The target was a DUF7455 domain-containing protein from an Actinomycetota bacterium.

Target sequence: MQEVTETEQEVTASSSQTAPLTAGDRCDSCGAQAYVRATLVFGELLFCLHHATLNKEALAANTLHWHDESDKLLAR

Starting nanobody, numbered sequentially along the chain: QVQLQESGGGLVQAGGSLRLSCVASGRTISNFIMVWFRQAPGKERKFVAAIRRTETAYAESVKGRFTISRDNAKNTVHLQMNSLKPEDTAVYYCHSRDRYTYAFYWGKGTQVTVSS

Predicted complex (target, then binder):
């Protein structure tokens, strides 16, 4: 959790970093159901597991928080 | 409701430069997250760069070579691509996400081919 920037009108990461992902949340790469949220300072990108894997390294330097719910795919 | 149209692709030699544009119509995109993805032949779409307002993010493979920017008066996002490599060959897609409604949009793509 980052220090809160309460005076900015910009989206802060703290409000949605860990919010649950649902079937309505769609991958920014392909439109499939998202299981990962990559929080950036200016917003978020969502990924299915496949594209999360492909893009994690590319986004690492820009990501404040990586929220991964892929356990829902693997866990029974 | 939002339509995205990419342009500026083409054939270029390695080391060259291209400037892509993505013009949005239907709604003002000044507060949207605008993203460039690319899809190389036989591969899946990968993140390239994103911008919202004045904040930017870049994939490591393009950092220092590509610059994303926007012109709010023209409702347009640009991707300046310098020092192009054959590995940059792909269809480049413009994507936008409305942070409040979670609606998102894609353009049809523009082909960039970098010859060695």
């Amino acid at each position: 959790m980052q220090e809160v920037t309460e005076t900015e009108q910009e989206v802060t990461a703290s409000s949605s970093q860990t919010a649950p992902l649902t079937a309505g949340d769609r991958c920014d790469s392909c439109g499939a159901q998202a299981y990962v949220r990559a929080t950036l300072v200016f917003g978020e990108l969502l990924f299915c597991l496949h594209h999360a894997t492909l893009n994690k390294e590319a986004l690492a330097a820009n990501t404040l928080h990586w929220h991964d719910e892929s356990d829902k795919l693997l866990a029974r | 409701q939002v339509q995205l149209q990419e342009s500026g692709g083409g054939l270029v030699q390695a080391g060259g430069s291209l400037r892509l544009s993505c013009v949005a119509s239907g709604r003002t995109i000044s507060n949207f997250i605008m993203v460039w993805f690319r899809q190389a032949p036989g591969k899946e779409r990968k993140f390239v760069a994103a911008i919202r307002r004045t904040e930017t993010a870049y994939a490591e493979s393009v950092k220092g070579r590509f610059t994303i920017s926007r012109d709010n008066a023209k409702n347009t996002v640009h991707l300046q691509m310098n020092s192009l490599k054959p590995e940059d060959t792909a269809v480049y897609y413009c994507h936008s996400r409305d942070r409040y409604t979670y609606a998102f949009y894609w353009g049809k793509g523009t082909q960039v081919t970098v010859s060695s």

All structures and binding outcomes here were predicted by computation, and none was measured in an assay.

## Positions 50, 58 and 97

Carrying serine in place of Ala50 and threonine in place of Tyr58 in CDR2, plus histidine in place of Arg97 in CDR3, the binder was predicted to bind less well than the starting design. Neither had a reliable placement on the target, so contacts could not explain the loss, and no single change could be blamed. The starting design remained the reference, the best design so far.

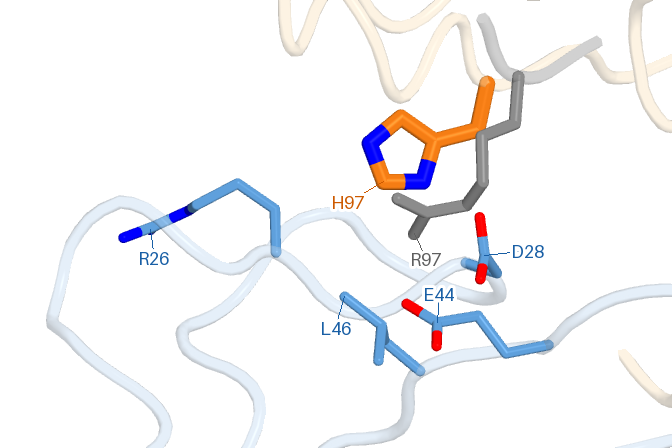
Histidine (orange) in place of binder Arg97 (gray), with target Arg26, Asp28, Glu44 and Leu46 in blue. Throughout, dashed lines are the polar contacts of just the one model drawn; the description keeps to bonds found in a majority of the models.

## Isoleucine at 59

My guess from the modelling was that isoleucine in place of Ala59, in CDR2, left binding about unchanged. The larger, branched hydrocarbon still gave the binder no well-defined position on the target, and the change was dropped.

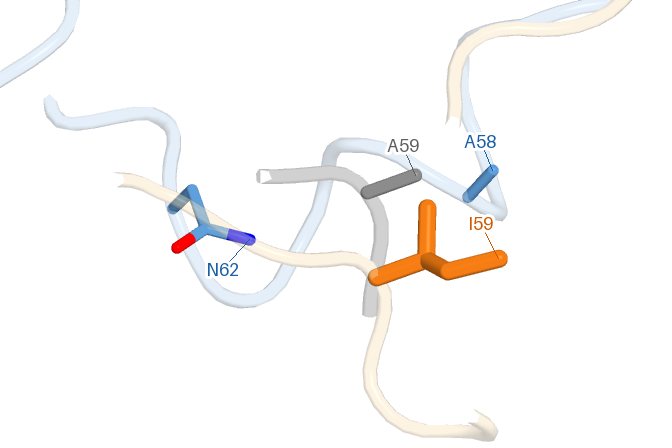
Isoleucine in place of binder Ala59, with target Ala58 and Asn62.

## Tryptophan at 59

Introduced into the reference, tryptophan in place of Ala59 produced a predicted gain in binding. The binder now settled into a definite pose, with Trp59 lying against target Ala58 and hydrogen bonding to target Glu57, both in a helix. An indole offers a broad face to cover a small residue and an NH to donate to a carboxylate, which may be why it helped where isoleucine had not. This variant became the reference.

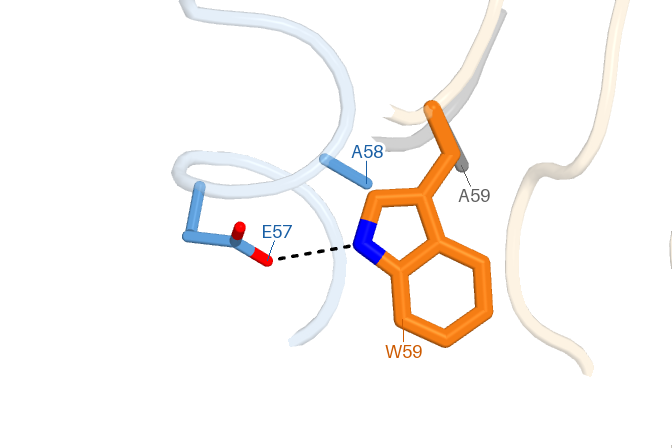
Tryptophan in place of binder Ala59, with target Glu57 and Ala58.

## Leucine at 104

When leucine was introduced in place of Phe104, in CDR3, the modelled complex was tighter. Both side chains rested on Arg26 and Asp28 in a target loop, so the gain did not come from a new partner. Perhaps the smaller, more flexible leucine fitted that surface more comfortably than a flat ring. Leu104 joined Trp59 in the reference.

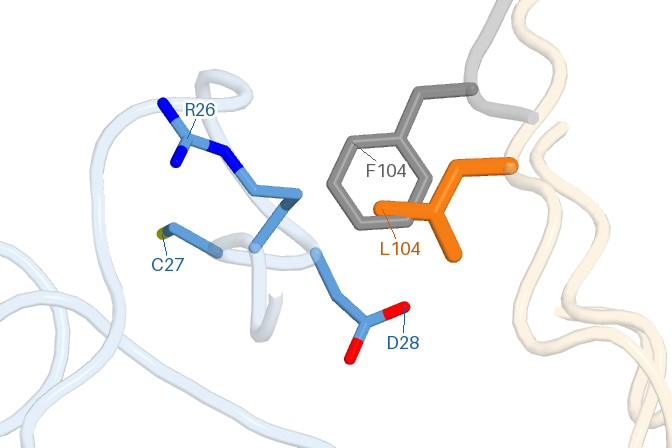
Leucine in place of binder Phe104, with target Arg26, Cys27 and Asp28.

## Positions 52, 55 and 99

Carrying asparagine in place of Arg52 and glycine in place of Glu55 in CDR2, with leucine in place of Arg99 in CDR3, the binder was severely impaired in predicted binding. Asn52 kept arginine's contact with target Phe42 and added a hydrogen bond to its backbone, but Gly55, lacking a side chain, only grazed Phe42. Arg99 had brushed target Glu8, Val11 and Phe42, whereas Leu99 found no lasting partner. Thinner cover over Phe42 may have contributed, though the changes could not be separated. None was kept.

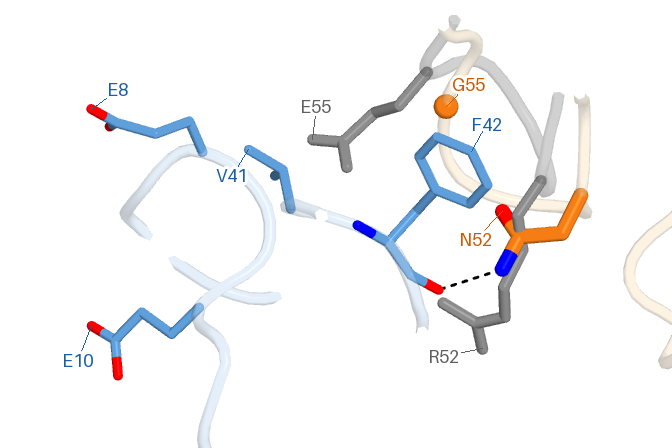
Asparagine and glycine in place of binder Arg52 and Glu55, with target Glu8, Glu10, Val41 and Phe42.

## Asparagine at 52

I expected from the modelling that asparagine in place of Arg52, on its own, weakened binding. It still lay against target Phe42, this time without the backbone hydrogen bond. Arginine's length and positive charge may suit an aromatic ring better than a short amide does. The loss was smaller than in the preceding variant, suggesting that the other changes there had added harm.

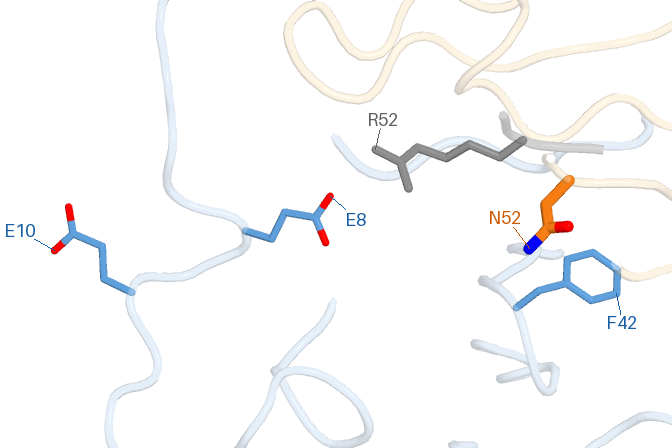
Asparagine in place of binder Arg52, with target Glu8, Glu10 and Phe42.

## Aspartate at 52

Introduced into the reference, aspartate in place of Arg52 produced a loss in computed binding. Contact with target Phe42 again survived, so merely reaching the ring was not enough. Asparagine and aspartate both shorten the side chain and remove its positive charge, and either could have mattered. Arg52 stayed.

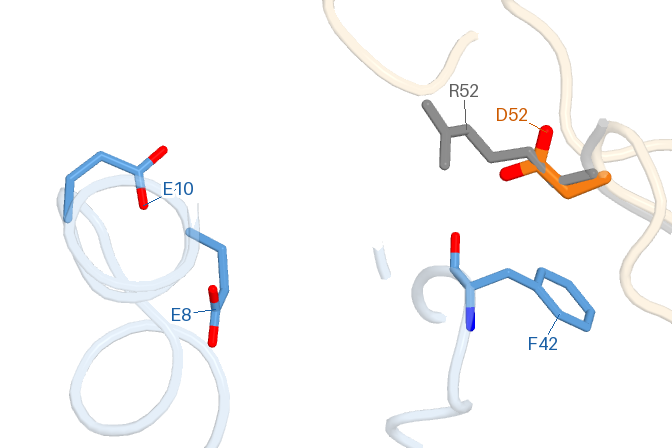
Aspartate in place of binder Arg52, with target Glu8, Glu10 and Phe42.

## Leucine at 33

With leucine in place of Ile33, in CDR1, the predicted complex was essentially no different. Isoleucine sat on target Phe42 and Gly43; leucine kept Phe42 and exchanged Gly43 for Leu45. Binder Glu60 also came to rest on target Ala61. The two similar hydrocarbons seemed to serve this patch equally well, and the reference kept Ile33.

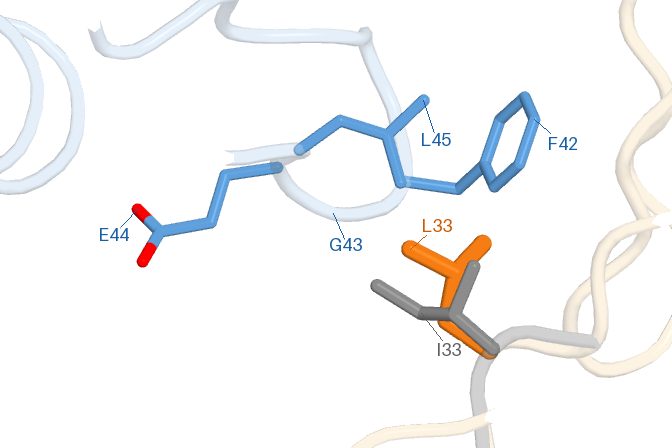
Leucine in place of binder Ile33, with target Phe42, Gly43, Glu44 and Leu45.

## Tryptophan at 97

Carrying tryptophan in place of Arg97, the binder was greatly impaired in predicted binding and no longer had a reliable pose. Arg97 had formed a salt bridge with target Asp28, donated a hydrogen bond to the backbone of target Arg26 and leaned on target Leu46. A bulky, neutral indole cannot supply that charge pairing, so I inferred that an anchor had been removed. The change was discarded.

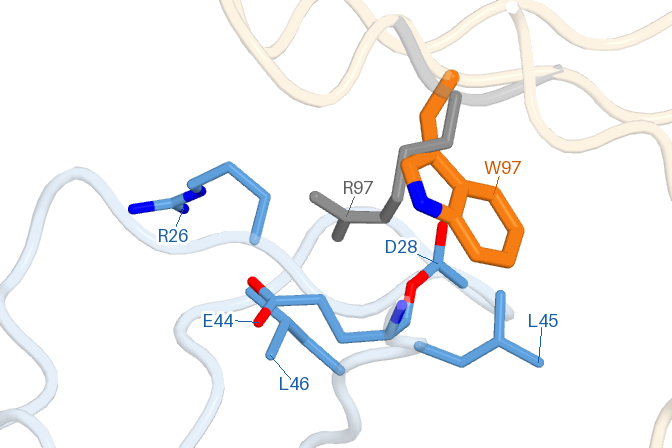
Tryptophan in place of binder Arg97, laid onto the reference pose, with target Arg26, Asp28, Glu44, Leu45 and Leu46.

## Histidine at 59

My reading of the prediction was that histidine in place of Trp59 weakened binding sharply. Histidine still touched target Ala58 but made no hydrogen bond to target Glu57. Elsewhere, binder Lys46 lost its salt bridge to Glu57, binder Phe47 left Ala58, and binder Phe37 left the target's own Phe47. The larger indole apparently helped hold the neighbouring framework against the target, and it was retained.

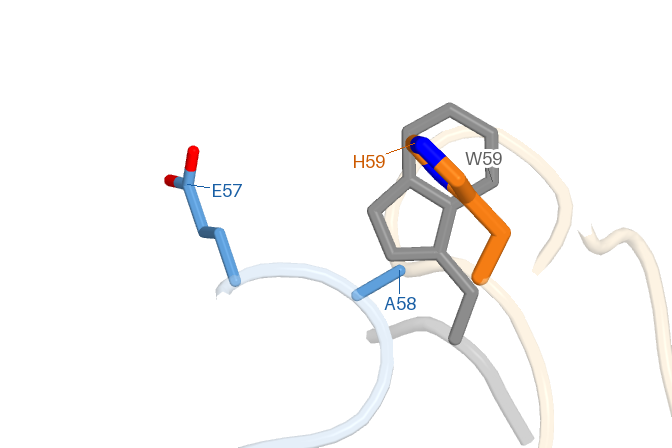
Histidine in place of binder Trp59, with target Glu57 and Ala58.

## Methionine at 56

Introduced into the reference, methionine in place of Thr56, in CDR2, produced no net change in predicted binding. Both residues only skimmed target Phe42 and Asn62, so the extra length seemed to find little use. Binder Glu60 gained contact with target Ala61, while binder Glu44 lost a hydrogen bond to target His50. Thr56 stayed.

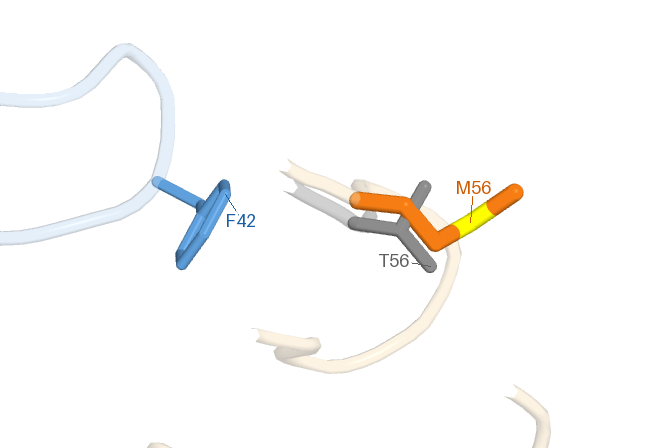
Methionine in place of binder Thr56, with target Phe42.

## Positions 99, 102 and 104

When CDR3 received tyrosine in place of Arg99, lysine in place of Tyr102 and tyrosine in place of Leu104, the modelled complex was weaker. Tyr99 settled on target Glu44, and position 102 traded a glancing contact with that residue for equally faint ones with target Gly24 and Asp25. Tyr104 kept target Arg26 but lost Asp28, while the backbone of binder Arg45 gained a hydrogen bond to target Ser29. The loss fitted the earlier preference for leucine over a ring at 104, without isolating that cause. The reference stood.

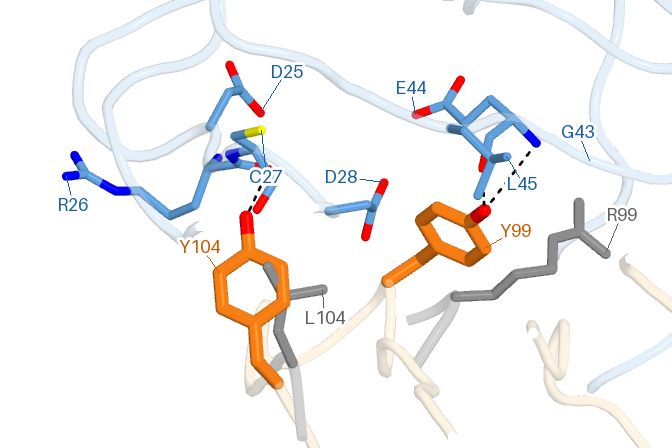
Tyrosines in place of binder Leu104 and Arg99, with target Asp25, Arg26, Asp28 and Glu44.

## Threonine at 57

Carrying threonine in place of Ala57, in CDR2, the binder was predicted to bind far more weakly. Threonine kept alanine's contacts with target Phe42 and Asn62 and added a hydrogen bond to Asn62, and binder Trp106 gained contact with target Asp28. None of that explained the loss. A branched side chain may have crowded a space sized for a methyl group, so Ala57 was kept.

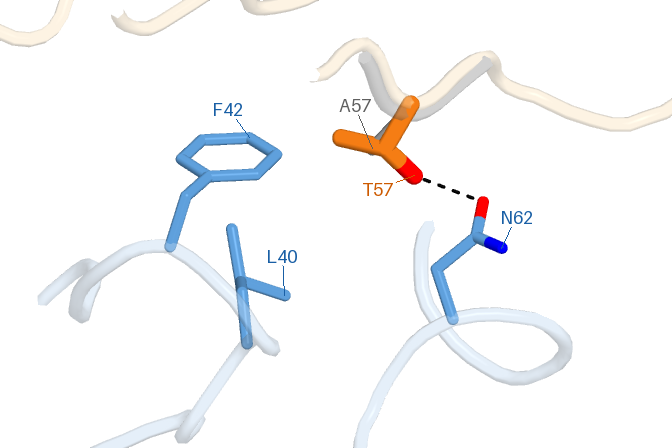
Threonine in place of binder Ala57, with target Leu40, Phe42 and Asn62.

## Methionine at 55

I guessed from the model that methionine in place of Glu55 left binding much as it was. Both lay against target Phe42, suggesting that a side chain of this length served with or without a charge. The hydrogen bond from binder Glu44 to target His50 disappeared again at no evident cost. The change was not adopted.

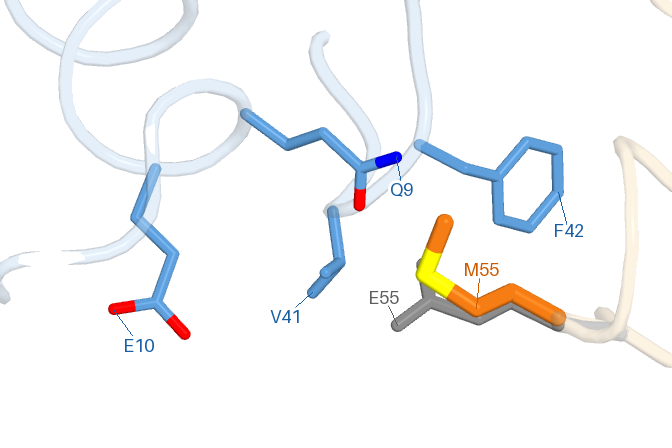
Methionine in place of binder Glu55, with target Gln9, Glu10, Val41 and Phe42.

## Tyrosine at 33

Introduced into the reference, tyrosine in place of Ile33 produced a predicted loss in binding. It retained the contacts with target Phe42 and Gly43 and added a hydrogen bond to the backbone of target Glu44. Since leucine had been tolerated, I suspected that the ring's bulk or the burial of its hydroxyl cost more than that bond returned. Ile33 remained.

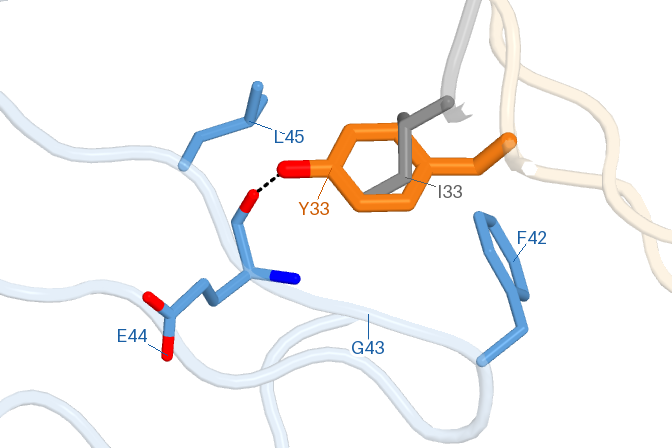
Tyrosine in place of binder Ile33, with target Phe42, Gly43, Glu44 and Leu45.

## Asparagine at 102

With asparagine in place of Tyr102, the computed complex was about as tight as before. Tyrosine had only brushed target Glu44, whereas asparagine hydrogen bonded to the backbone of target Gly24, and binder Glu60 again met target Ala61. The ring thus seemed dispensable, but the new bond brought no clear benefit and the reference was unchanged.

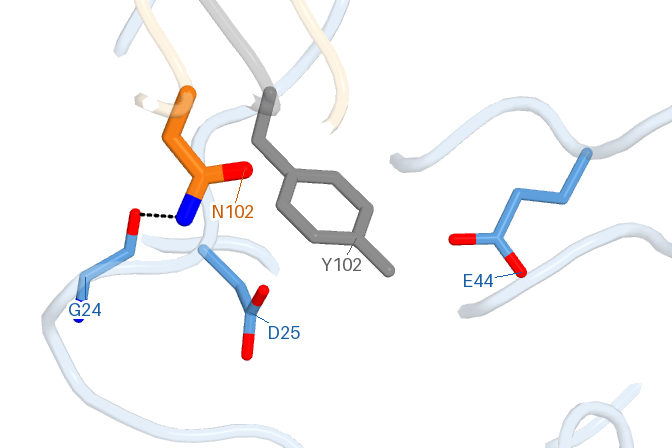
Asparagine in place of binder Tyr102, with target Gly24, Asp25 and Glu44.

## Arginine at 104

Carrying arginine in place of Leu104, the binder suffered a large drop in predicted binding. It lost leucine's contact with target Asp28 and, in lying against target Arg26, brought positive charges close together. Repulsion was the likely problem, and a new salt bridge between binder Arg97 and target Glu44 did not make up for it. Leu104 stayed.

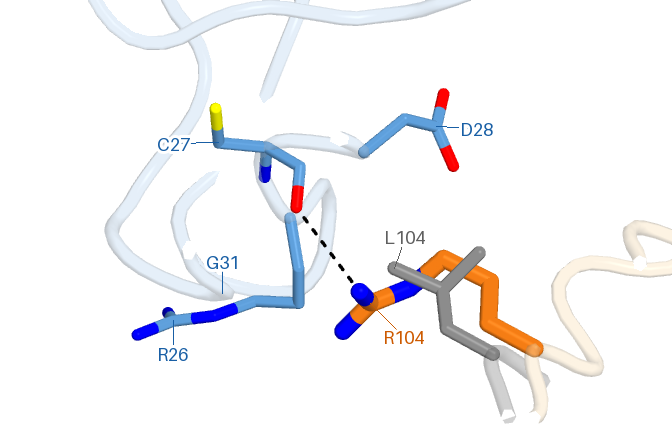
Arginine in place of binder Leu104, with target Arg26, Cys27, Asp28 and Gly31.

## Positions 52, 97 and 102

With lysine in place of Arg52, lysine in place of Arg97 and glutamine in place of Tyr102, my reading was that predicted binding strengthened greatly. Lys52 stayed on target Phe42. Lys97 preserved the salt bridge to target Asp28 and the hydrogen bond to the target's Arg26 backbone, and now lay against Asp28 instead of Leu46. Gln102 left its faint contact with target Glu44 to rest on Arg26 and hydrogen bond to its backbone.

Binder Leu104 also reached target Cys30 and binder Glu60 met target Ala61, while binder Phe37 came away from target Asp28 and Phe47. A better fit of CDR3 around the target loop was a plausible explanation, but no change could be credited alone. All three were carried forward.

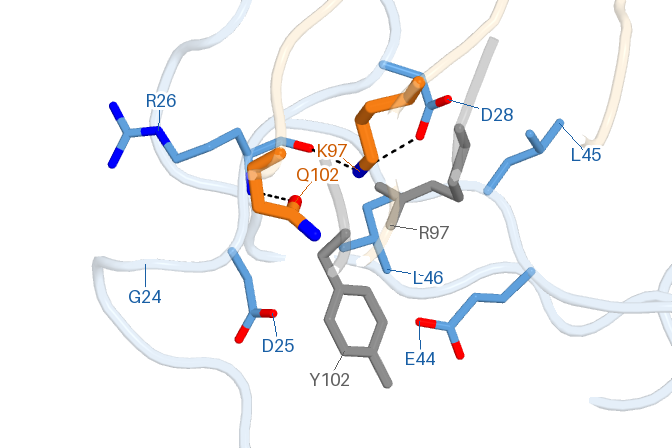
Lysine and glutamine in place of binder Arg97 and Tyr102, with target Gly24, Arg26, Asp28, Glu44 and Leu46.

## What the target wanted

That last variant was the best overall. With Lys52, Trp59, Lys97, Gln102 and Leu104, it had a well-defined modelled interface and was predicted to bind far better than the starting design.

Final sequence: QVQLQESGGGLVQAGGSLRLSCVASGRTISNFIMVWFRQAPGKERKFVAAIKRTETAYWESVKGRFTISRDNAKNTVHLQMNSLKPEDTAVYYCHSKDRYTQALYWGKGTQVTVSS

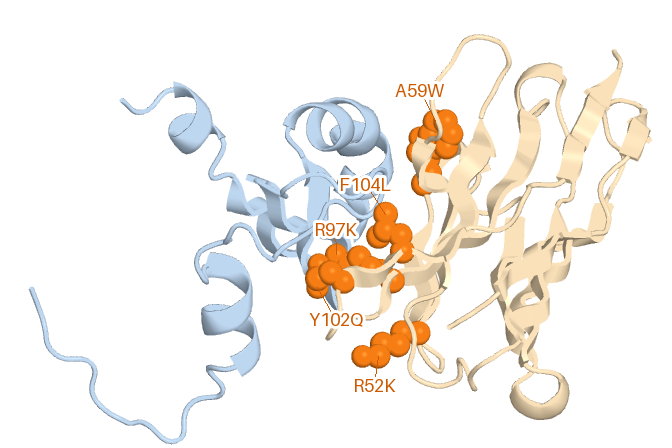
The final complex, with the target pale blue, the binder pale orange and the side chains that differ from the start as orange spheres.

Along the target helix around Glu57 and Ala58, the predictions favored tryptophan at binder position 59, both to pack and to donate a hydrogen bond; alanine, isoleucine and histidine did less well. The binder's framework shared this surface, with Lys46 paired to target Glu57, Phe47 against target Leu45, Ala58 and Leu59, and Glu44 hydrogen bonded to target His50 and His51.

Around target Phe42, they favored a medium aliphatic residue at binder position 33, a long positive one at 52 and alanine at 57. Positions 55 and 56 tolerated methionine. At the target loop from Arg26 to Cys30, they favored a flexible positive side chain at 97 to pair with Asp28, alongside binder His95, and leucine at 104. Glutamine at 102 suited the best combination but was never tested alone.

The predictions argued against tyrosine at binder position 33, short polar or acidic residues at 52, threonine at 57, tryptophan at 97, and a ring or positive charge at 104. An added hydrogen bond was not in itself enough to improve predicted binding, and the size and charge of a side chain appeared to matter more.